Designing a nanobody against a RepL domain protein

How can a small protein take hold of a surface that is both greasy and positively charged? The target, a plasmid replication protein RepL domain-containing protein from Planococcus, offers a site where a phenylalanine-bearing loop adjoins helices that mix hydrocarbon side chains with lysines and arginines. A binder must cover the nonpolar parts without stranding charges away from water. Every structure and outcome here is a computational prediction, and none comes from an assay.

Target sequence: MKNKNEFSFSNLETRVIKEVRKCLAEEKKETLSSGLRFITYFLRNSTSYGVLVKNTKEVEKDLNLSTYRLTKILKILECHQIIYRRKGIIGLWRT

Starting nanobody: QVQLQESGGGLVQAGGSLRLSCAASGNTEDILSMGWYRQAPGKERELVAGIDILGLTNYADSVKGRFTISRDNAKNTVYLQMNSLKPEDTAVYYCAVMALSDDEGKDSPYYWGQGTQVTVSS

Backbone model:
Amino acid sequence: MKNKNEFSFSNLETRVIKEVRKCLAEEKKETLSSGLRFITYFLRNSTSYGVLVKNTKEVEKDLNLSTYRLTKILKILECHQIIYRRKGIIGLWRT
Amino acid sequence: QVQLQESGGGLVQAGGSLRLSCAASGNTEDILSMGWYRQAPGKERELVAGIDILGLTNYADSVKGRFTISRDNAKNTVYLQMNSLKPEDTAVYYCAVMALSDDEGKDSPYYWGQGTQVTVSS
Repeated sequence: MKNKNEFSFSNLETRVIKEVRKCLAEEKKETLSSGLRFITYFLRNSTSYGVLVKNTKEVEKDLNLSTYRLTKILKILECHQIIYRRKGIIGLWRT
Repeated sequence: QVQLQESGGGLVQAGGSLRLSCAASGNTEDILSMGWYRQAPGKERELVAGIDILGLTNYADSVKGRFTISRDNAKNTVYLQMNSLKPEDTAVYYCAVMALSDDEGKDSPYYWGQGTQVTVSS
């Protein structure tokens, strides 16, 4: 959604970011930081239906993340049911 | 929690420049964005400039081209370079940080500096 205030987050977005922080709380500081950057990027670039229509290589480039680091983050978030992945599409679970 | 230390305000003639600084400490890994708001007497507080954890900047239309926000990630410090100052820029400038909170009883994601007066004389 292009016209969202890029400097602030809605209450729903804040709750998602807090869930990601909780899931990554026991990880190394670099992984936590990268995960928060990823979820922020997701929220800025997803459709109104909560789907990121970008392949993982685009995400790696946009966030300057290694394939290993991004794969690790996506795995953790998927295991905690924050995101889902199907045919290269990343979506947000609605809870 | 996040603590903010801001500096750099003062009195300057129109056309002059000032640089504001705001250093964040504490749980800085929880910071999602940093920036500056201002409030003139009798007016609502307004966003001046912000920068998020992705490096994306946002500026009020009234300051575009004259003000520049920047961030030193190693020091968790944000700067506001204010050039070509006008009397209309006179206000109290507040450093603002949006960060996650562990406090279950506090829902506000924002932390605010004490404010610094910027006065631009004709």

Residues are numbered sequentially along each chain, not by an antibody scheme. CDR1, CDR2 and CDR3 are the nanobody's binding loops. Each step mutates the parent sequence, meaning the best design so far, and is compared with it.

1. What does Y110I do in CDR3, where the binder's Tyr110 rests against the target's Ser8? Predicted affinity increases, and the mutant becomes the parent sequence. Ile110 lies against the target's Phe7 instead, probably a better partner for a nonpolar side chain than serine is.

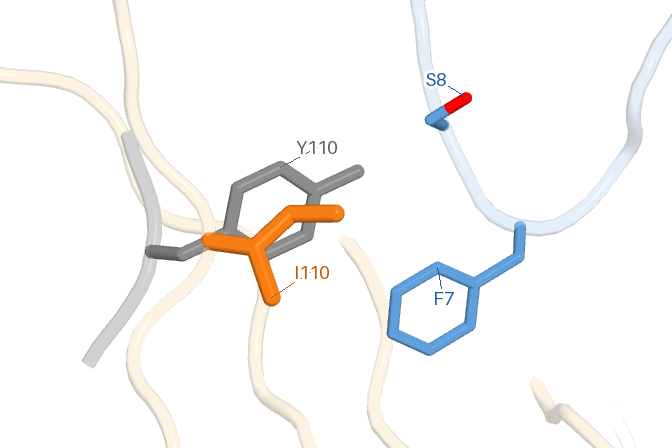
Y110I beside target Phe7 and Ser8, with the old side chain gray, the new one orange and target residues blue. Each close-up shows one of several predicted models, with close polar atoms joined by dashes; the text goes by what most predictions agree on, which may be fewer bonds.

2. What follows from K106L and D107P, when CDR3's Lys106 makes a backbone hydrogen bond to target Lys18, and Asp107 grazes target Asn11 and Lys18? Predicted affinity is essentially unchanged, so the parent sequence stays. Leu106 finds no lasting partner, Pro107 meets Asn11, and binder Asp102 forms a salt bridge with target Arg21. Gains and losses may cancel.

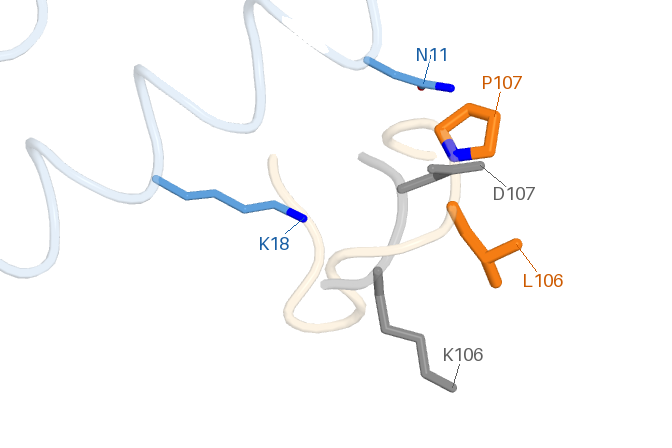
K106L and D107P with target Asn11 and Lys18.

3. How does A96R fare, given that Ala96 of CDR3 sits against target Phe7? The mutant comes out far behind in the prediction and is dropped. No reliable binding arrangement emerges. A long, charged arginine probably cannot fit where a methyl group meets the ring.

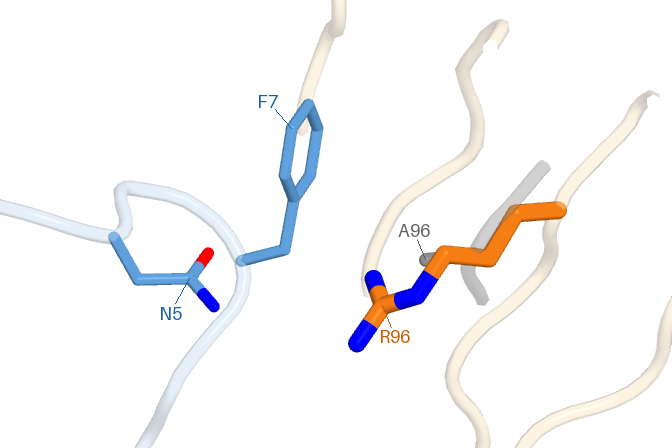
A96R near target Asn5 and Phe7.

4. And M98N, replacing a CDR3 methionine that touches target Phe7, Ser8 and Phe9? The prediction is about level, and Met98 is retained. Asn98 keeps Phe7 and Ser8 but loses Phe9. Meanwhile binder Ser101 and Ser108 gain hydrogen bonds to target Lys18 and Thr14, respectively, and binder Asp102 pairs with target Arg21, which may compensate.

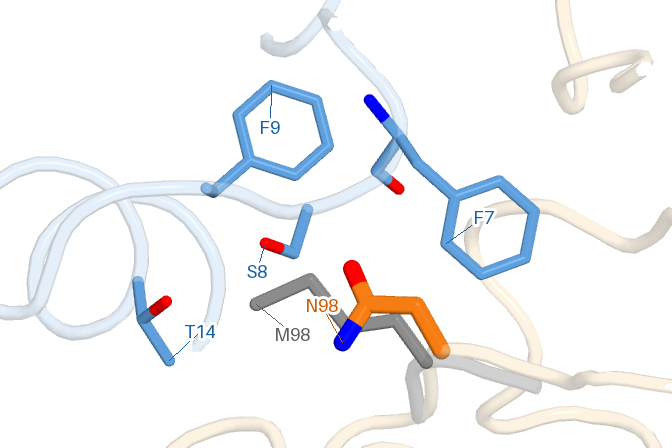
M98N with target Phe7, Ser8, Phe9 and Thr14.

5. What happens with E104D and D107P in CDR3, where Glu104 forms a salt bridge with target Lys22 and Asp107 brushes target Asn11 and Lys18? This design is predicted to bind more tightly, and both mutations carry forward. Asp104 keeps the bridge, Pro107 only skims Asn11, and binder Asn58 gains a hydrogen bond to the backbone of target Asn5. A shorter acid and a rigid proline might steady the loop, but neither is tested alone.

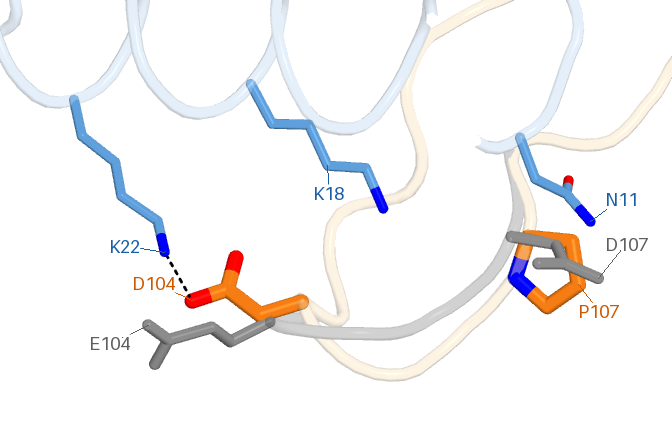
E104D and D107P with target Asn11, Lys18 and Lys22.

6. What comes of pairing G35S with L54W? In CDR1, Gly35 lightly touches target Phe7, while in CDR2, Leu54 lies against target Arg37, Thr40 and Tyr41. Predicted affinity falls sharply, and the pair is discarded. The complex has no dependable modelled structure. Both mutations add bulk at the interface, so either could cause crowding.

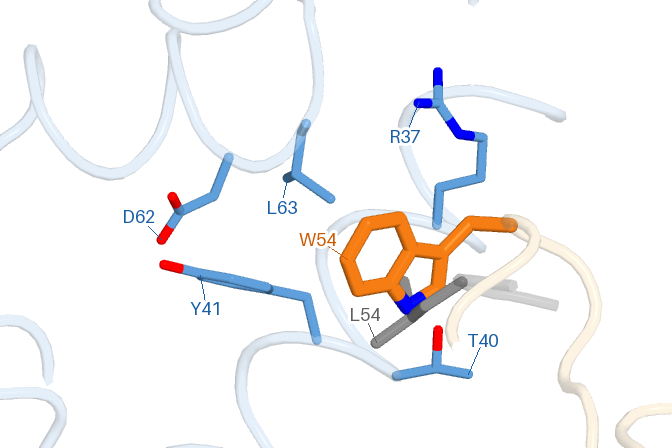
L54W near target Arg37, Thr40, Tyr41, Asp62 and Leu63.

7. Suppose CDR3 receives A96G and D104V, with Ala96 currently against target Phe7 and Asp104 paired with target Lys22: what then? The design is predicted to bind far more weakly and is set aside. Gly96 scarcely reaches Phe7, and Val104 merely grazes target Lys18. Binder Leu56, Ser108 and Ile110 also lose contacts. Removing the methyl group, the charge or both could explain the drop.

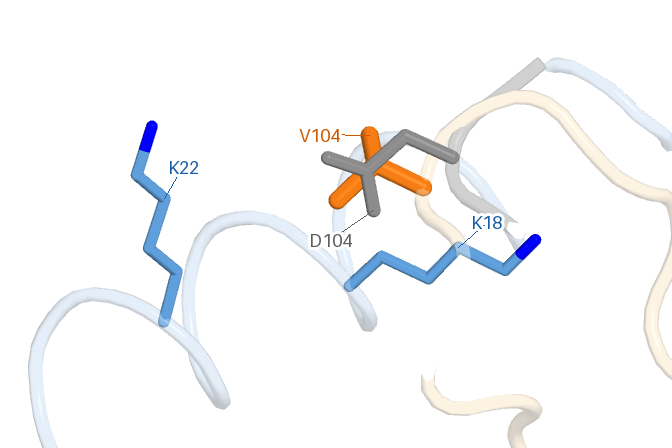
D104V with target Lys18 and Lys22.

8. What about E29D, shortening a CDR1 glutamate that only brushes target Leu36? Predicted affinity decreases, so Glu29 stays. Asp29 does form a salt bridge with target Lys29, but binder Leu56 leaves target Asn5, and binder Leu100 leaves target Lys18. An exposed ion pair may be worth less than the packing lost elsewhere.

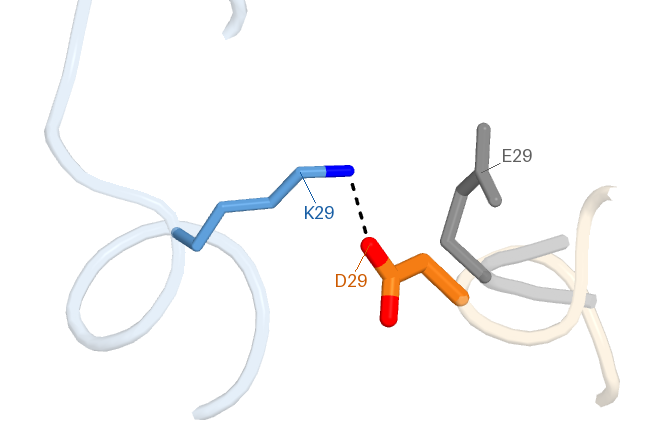
E29D with target Lys29.

9. Where do L32I and D104W lead, when CDR1's Leu32 nestles against target Phe9 and Ile17 and CDR3's Asp104 pairs with target Lys22? The mutant lands far behind in the prediction and is not kept. No convincing complex is obtained. Isoleucine branches nearer the backbone and may fit poorly, while tryptophan cannot make the salt bridge; their effects cannot be separated.

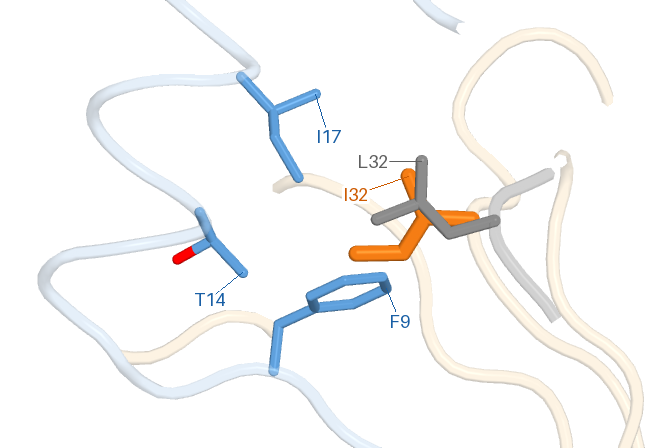
L32I near target Phe9, Thr14 and Ile17.

10. What is the effect of D104E with P109L in CDR3, where Asp104 pairs with target Lys22 and Pro109 has no persistent target contact? Predicted affinity falls, and the parent sequence stands. Glu104 trades the bridge for a backbone hydrogen bond to target Arg15, and Leu109 stays clear. Binder Pro107 gains contacts while Asp103, Ser108 and Ile110 lose them, suggesting a rearranged loop. Glutamate reached Lys22 earlier, so its length alone is an unlikely explanation.

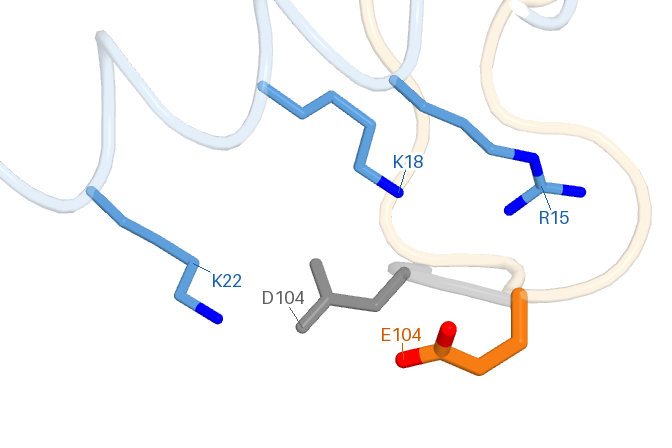
D104E with target Arg15, Lys18 and Lys22.

11. How do I53Q and M98H change things? CDR2's Ile53 lies across target Leu36, Arg37 and Thr40, and CDR3's Met98 touches target Ser8 and Phe9. The design is predicted to bind more weakly and is dropped. Gln53 hydrogen-bonds to Thr40 and the Leu36 backbone, His98 keeps methionine's contacts and bonds to the Phe9 backbone, and binder Leu56 and Asn58 lose target Asn5. Polar groups must shed water to make such bonds, which may not repay the lost packing.

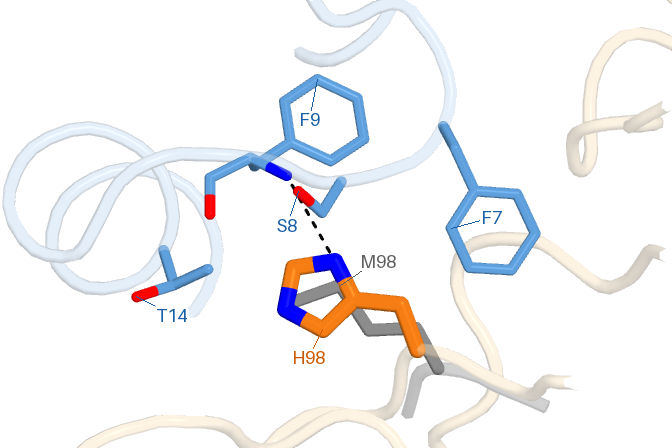
M98H with target Phe7, Ser8, Phe9 and Thr14.

12. What does G50R bring to CDR2, where Gly50 just grazes target Phe7? Predicted affinity decreases steeply, so glycine remains. Arg50 does press against Phe7, but binder Ser33 loses its hydrogen bond to that residue's backbone, framework Leu47 loses its contact with it, and binder Asn58 releases target Asn5. The arginine seems to push the target's loop out of place.

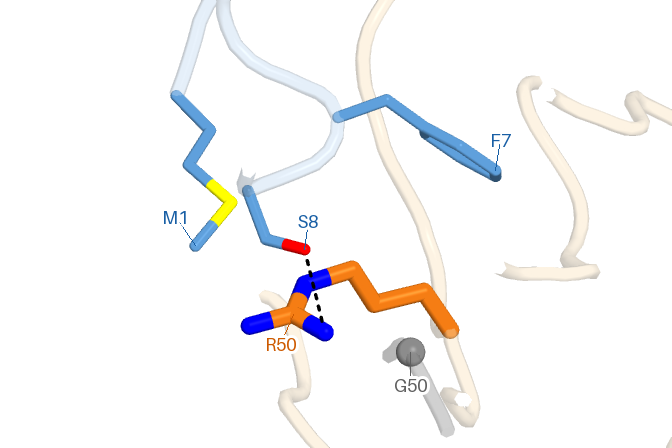
G50R with target Met1, Phe7 and Ser8.

13. What results from L56V and D102T? CDR2's Leu56 touches target Asn5 and makes a backbone hydrogen bond to it, while CDR3's Asp102 now has no stable partner. Predicted affinity rises, giving a new parent sequence. Neither new residue holds a steady contact. Binder Leu47 gains target Asn5 and Glu6, while binder Ser33 and Asn58 lose hydrogen bonds and Met98 leaves target Ser8. The target's loop may settle differently, but the contacts do not clearly explain the gain.

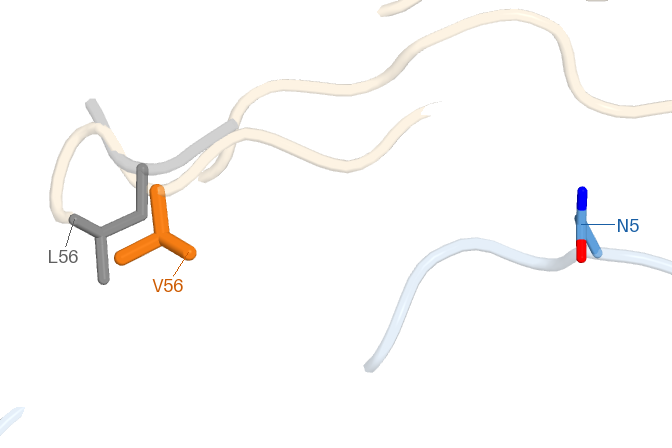
L56V with target Asn5.

14. What of L32P and I110G, with CDR1's Leu32 against target Phe9 and Ile17, and CDR3's Ile110 now only skimming target Phe7? Predicted affinity falls a long way, and neither mutation is kept. No trustworthy bound structure appears. Both remove nonpolar surface and alter backbone flexibility, so either may be responsible.

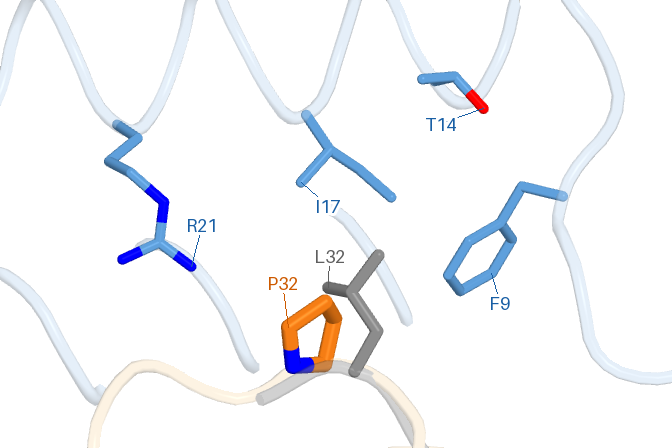
L32P near target Phe9, Thr14, Ile17 and Arg21.

15. How is I53V received, when CDR2's Ile53 covers target Leu36, Arg37 and Thr40 and makes a backbone hydrogen bond to Arg37? The mutant is predicted to bind much more weakly, and Ile53 stays. Val53 keeps Arg37 and Thr40 but loses Leu36 and the hydrogen bond. Binder Leu47 also leaves target Glu6, and binder Leu100 leaves target Lys18. Isoleucine's extra carbon apparently helps seat the whole nanobody.

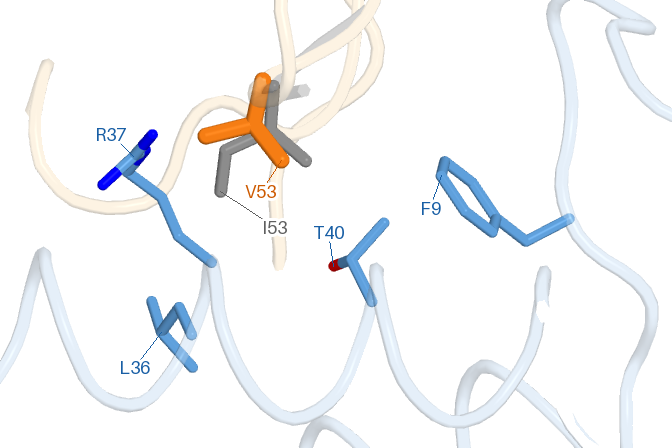
I53V with target Phe9, Leu36, Arg37 and Thr40.

16. What do E29D and G105R do together, now that CDR1's Glu29 rests on the target's Leu32 and CDR3's Gly105 makes no lasting contact? The design comes out behind in the prediction and is not adopted. Asp29 only brushes target Lys29 and Leu36, and Arg105 finds no partner. Binder Ser33 and Met98 regain contacts, but binder Ile53 loses its bond to target Arg37. Given step 8, the shorter acid plausibly contributes.

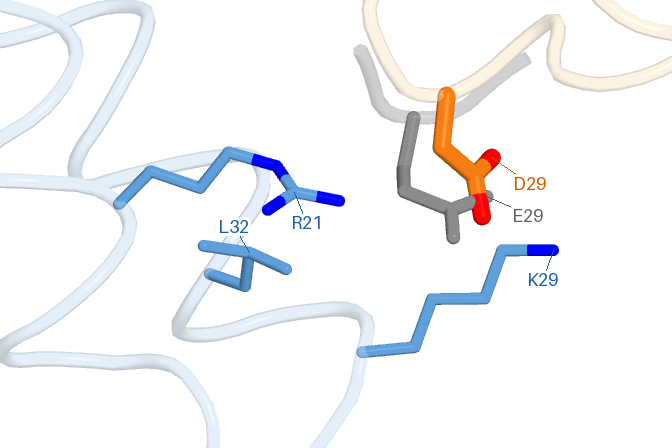
E29D with target Arg21, Lys29 and Leu32.

The best design is that of step 13, carrying L56V, D102T, E104D, D107P and Y110I. It is predicted to bind far more tightly than the start, with moderate confidence in the modelled interface.

Final sequence: QVQLQESGGGLVQAGGSLRLSCAASGNTEDILSMGWYRQAPGKERELVAGIDILGVTNYADSVKGRFTISRDNAKNTVYLQMNSLKPEDTAVYYCAVMALSTDDGKPSPIYWGQGTQVTVSS

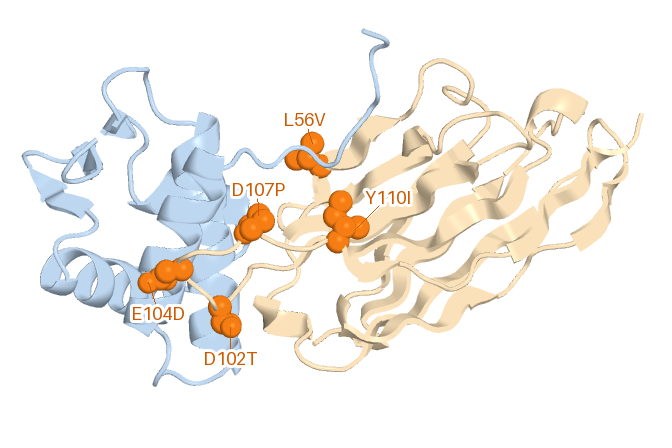
The final complex, with the target pale blue, the binder pale orange and side chains that differ from the start as orange spheres.

What does this target want from a binder? The predictions favor a close, largely nonpolar fit around target Phe7, supplied by binder Ser33, Tyr37, Leu47, Ala96 and Met98. Position 96 suits alanine, position 50 glycine, and position 110 isoleucine over tyrosine, while position 98 tolerates asparagine. Along the helices, they favor aliphatic side chains: binder Leu32 against target Phe9 and Ile17, Ile53 and Leu54 over the stretch from target Leu36 to Tyr41, and Leu100 against target Ile17, Lys18 and Arg21. Of these, only Ile53 is tested alone.

Acids complete the modelled interface, with binder Asp30, Asp52 and Asp104 pairing with target Arg21, Arg44 and Lys22, respectively. The predictions disfavor arginine at binder positions 50 and 96 and shorter side chains at 29 and 53. They also weigh against giving up packing merely to gain a hydrogen bond or salt bridge.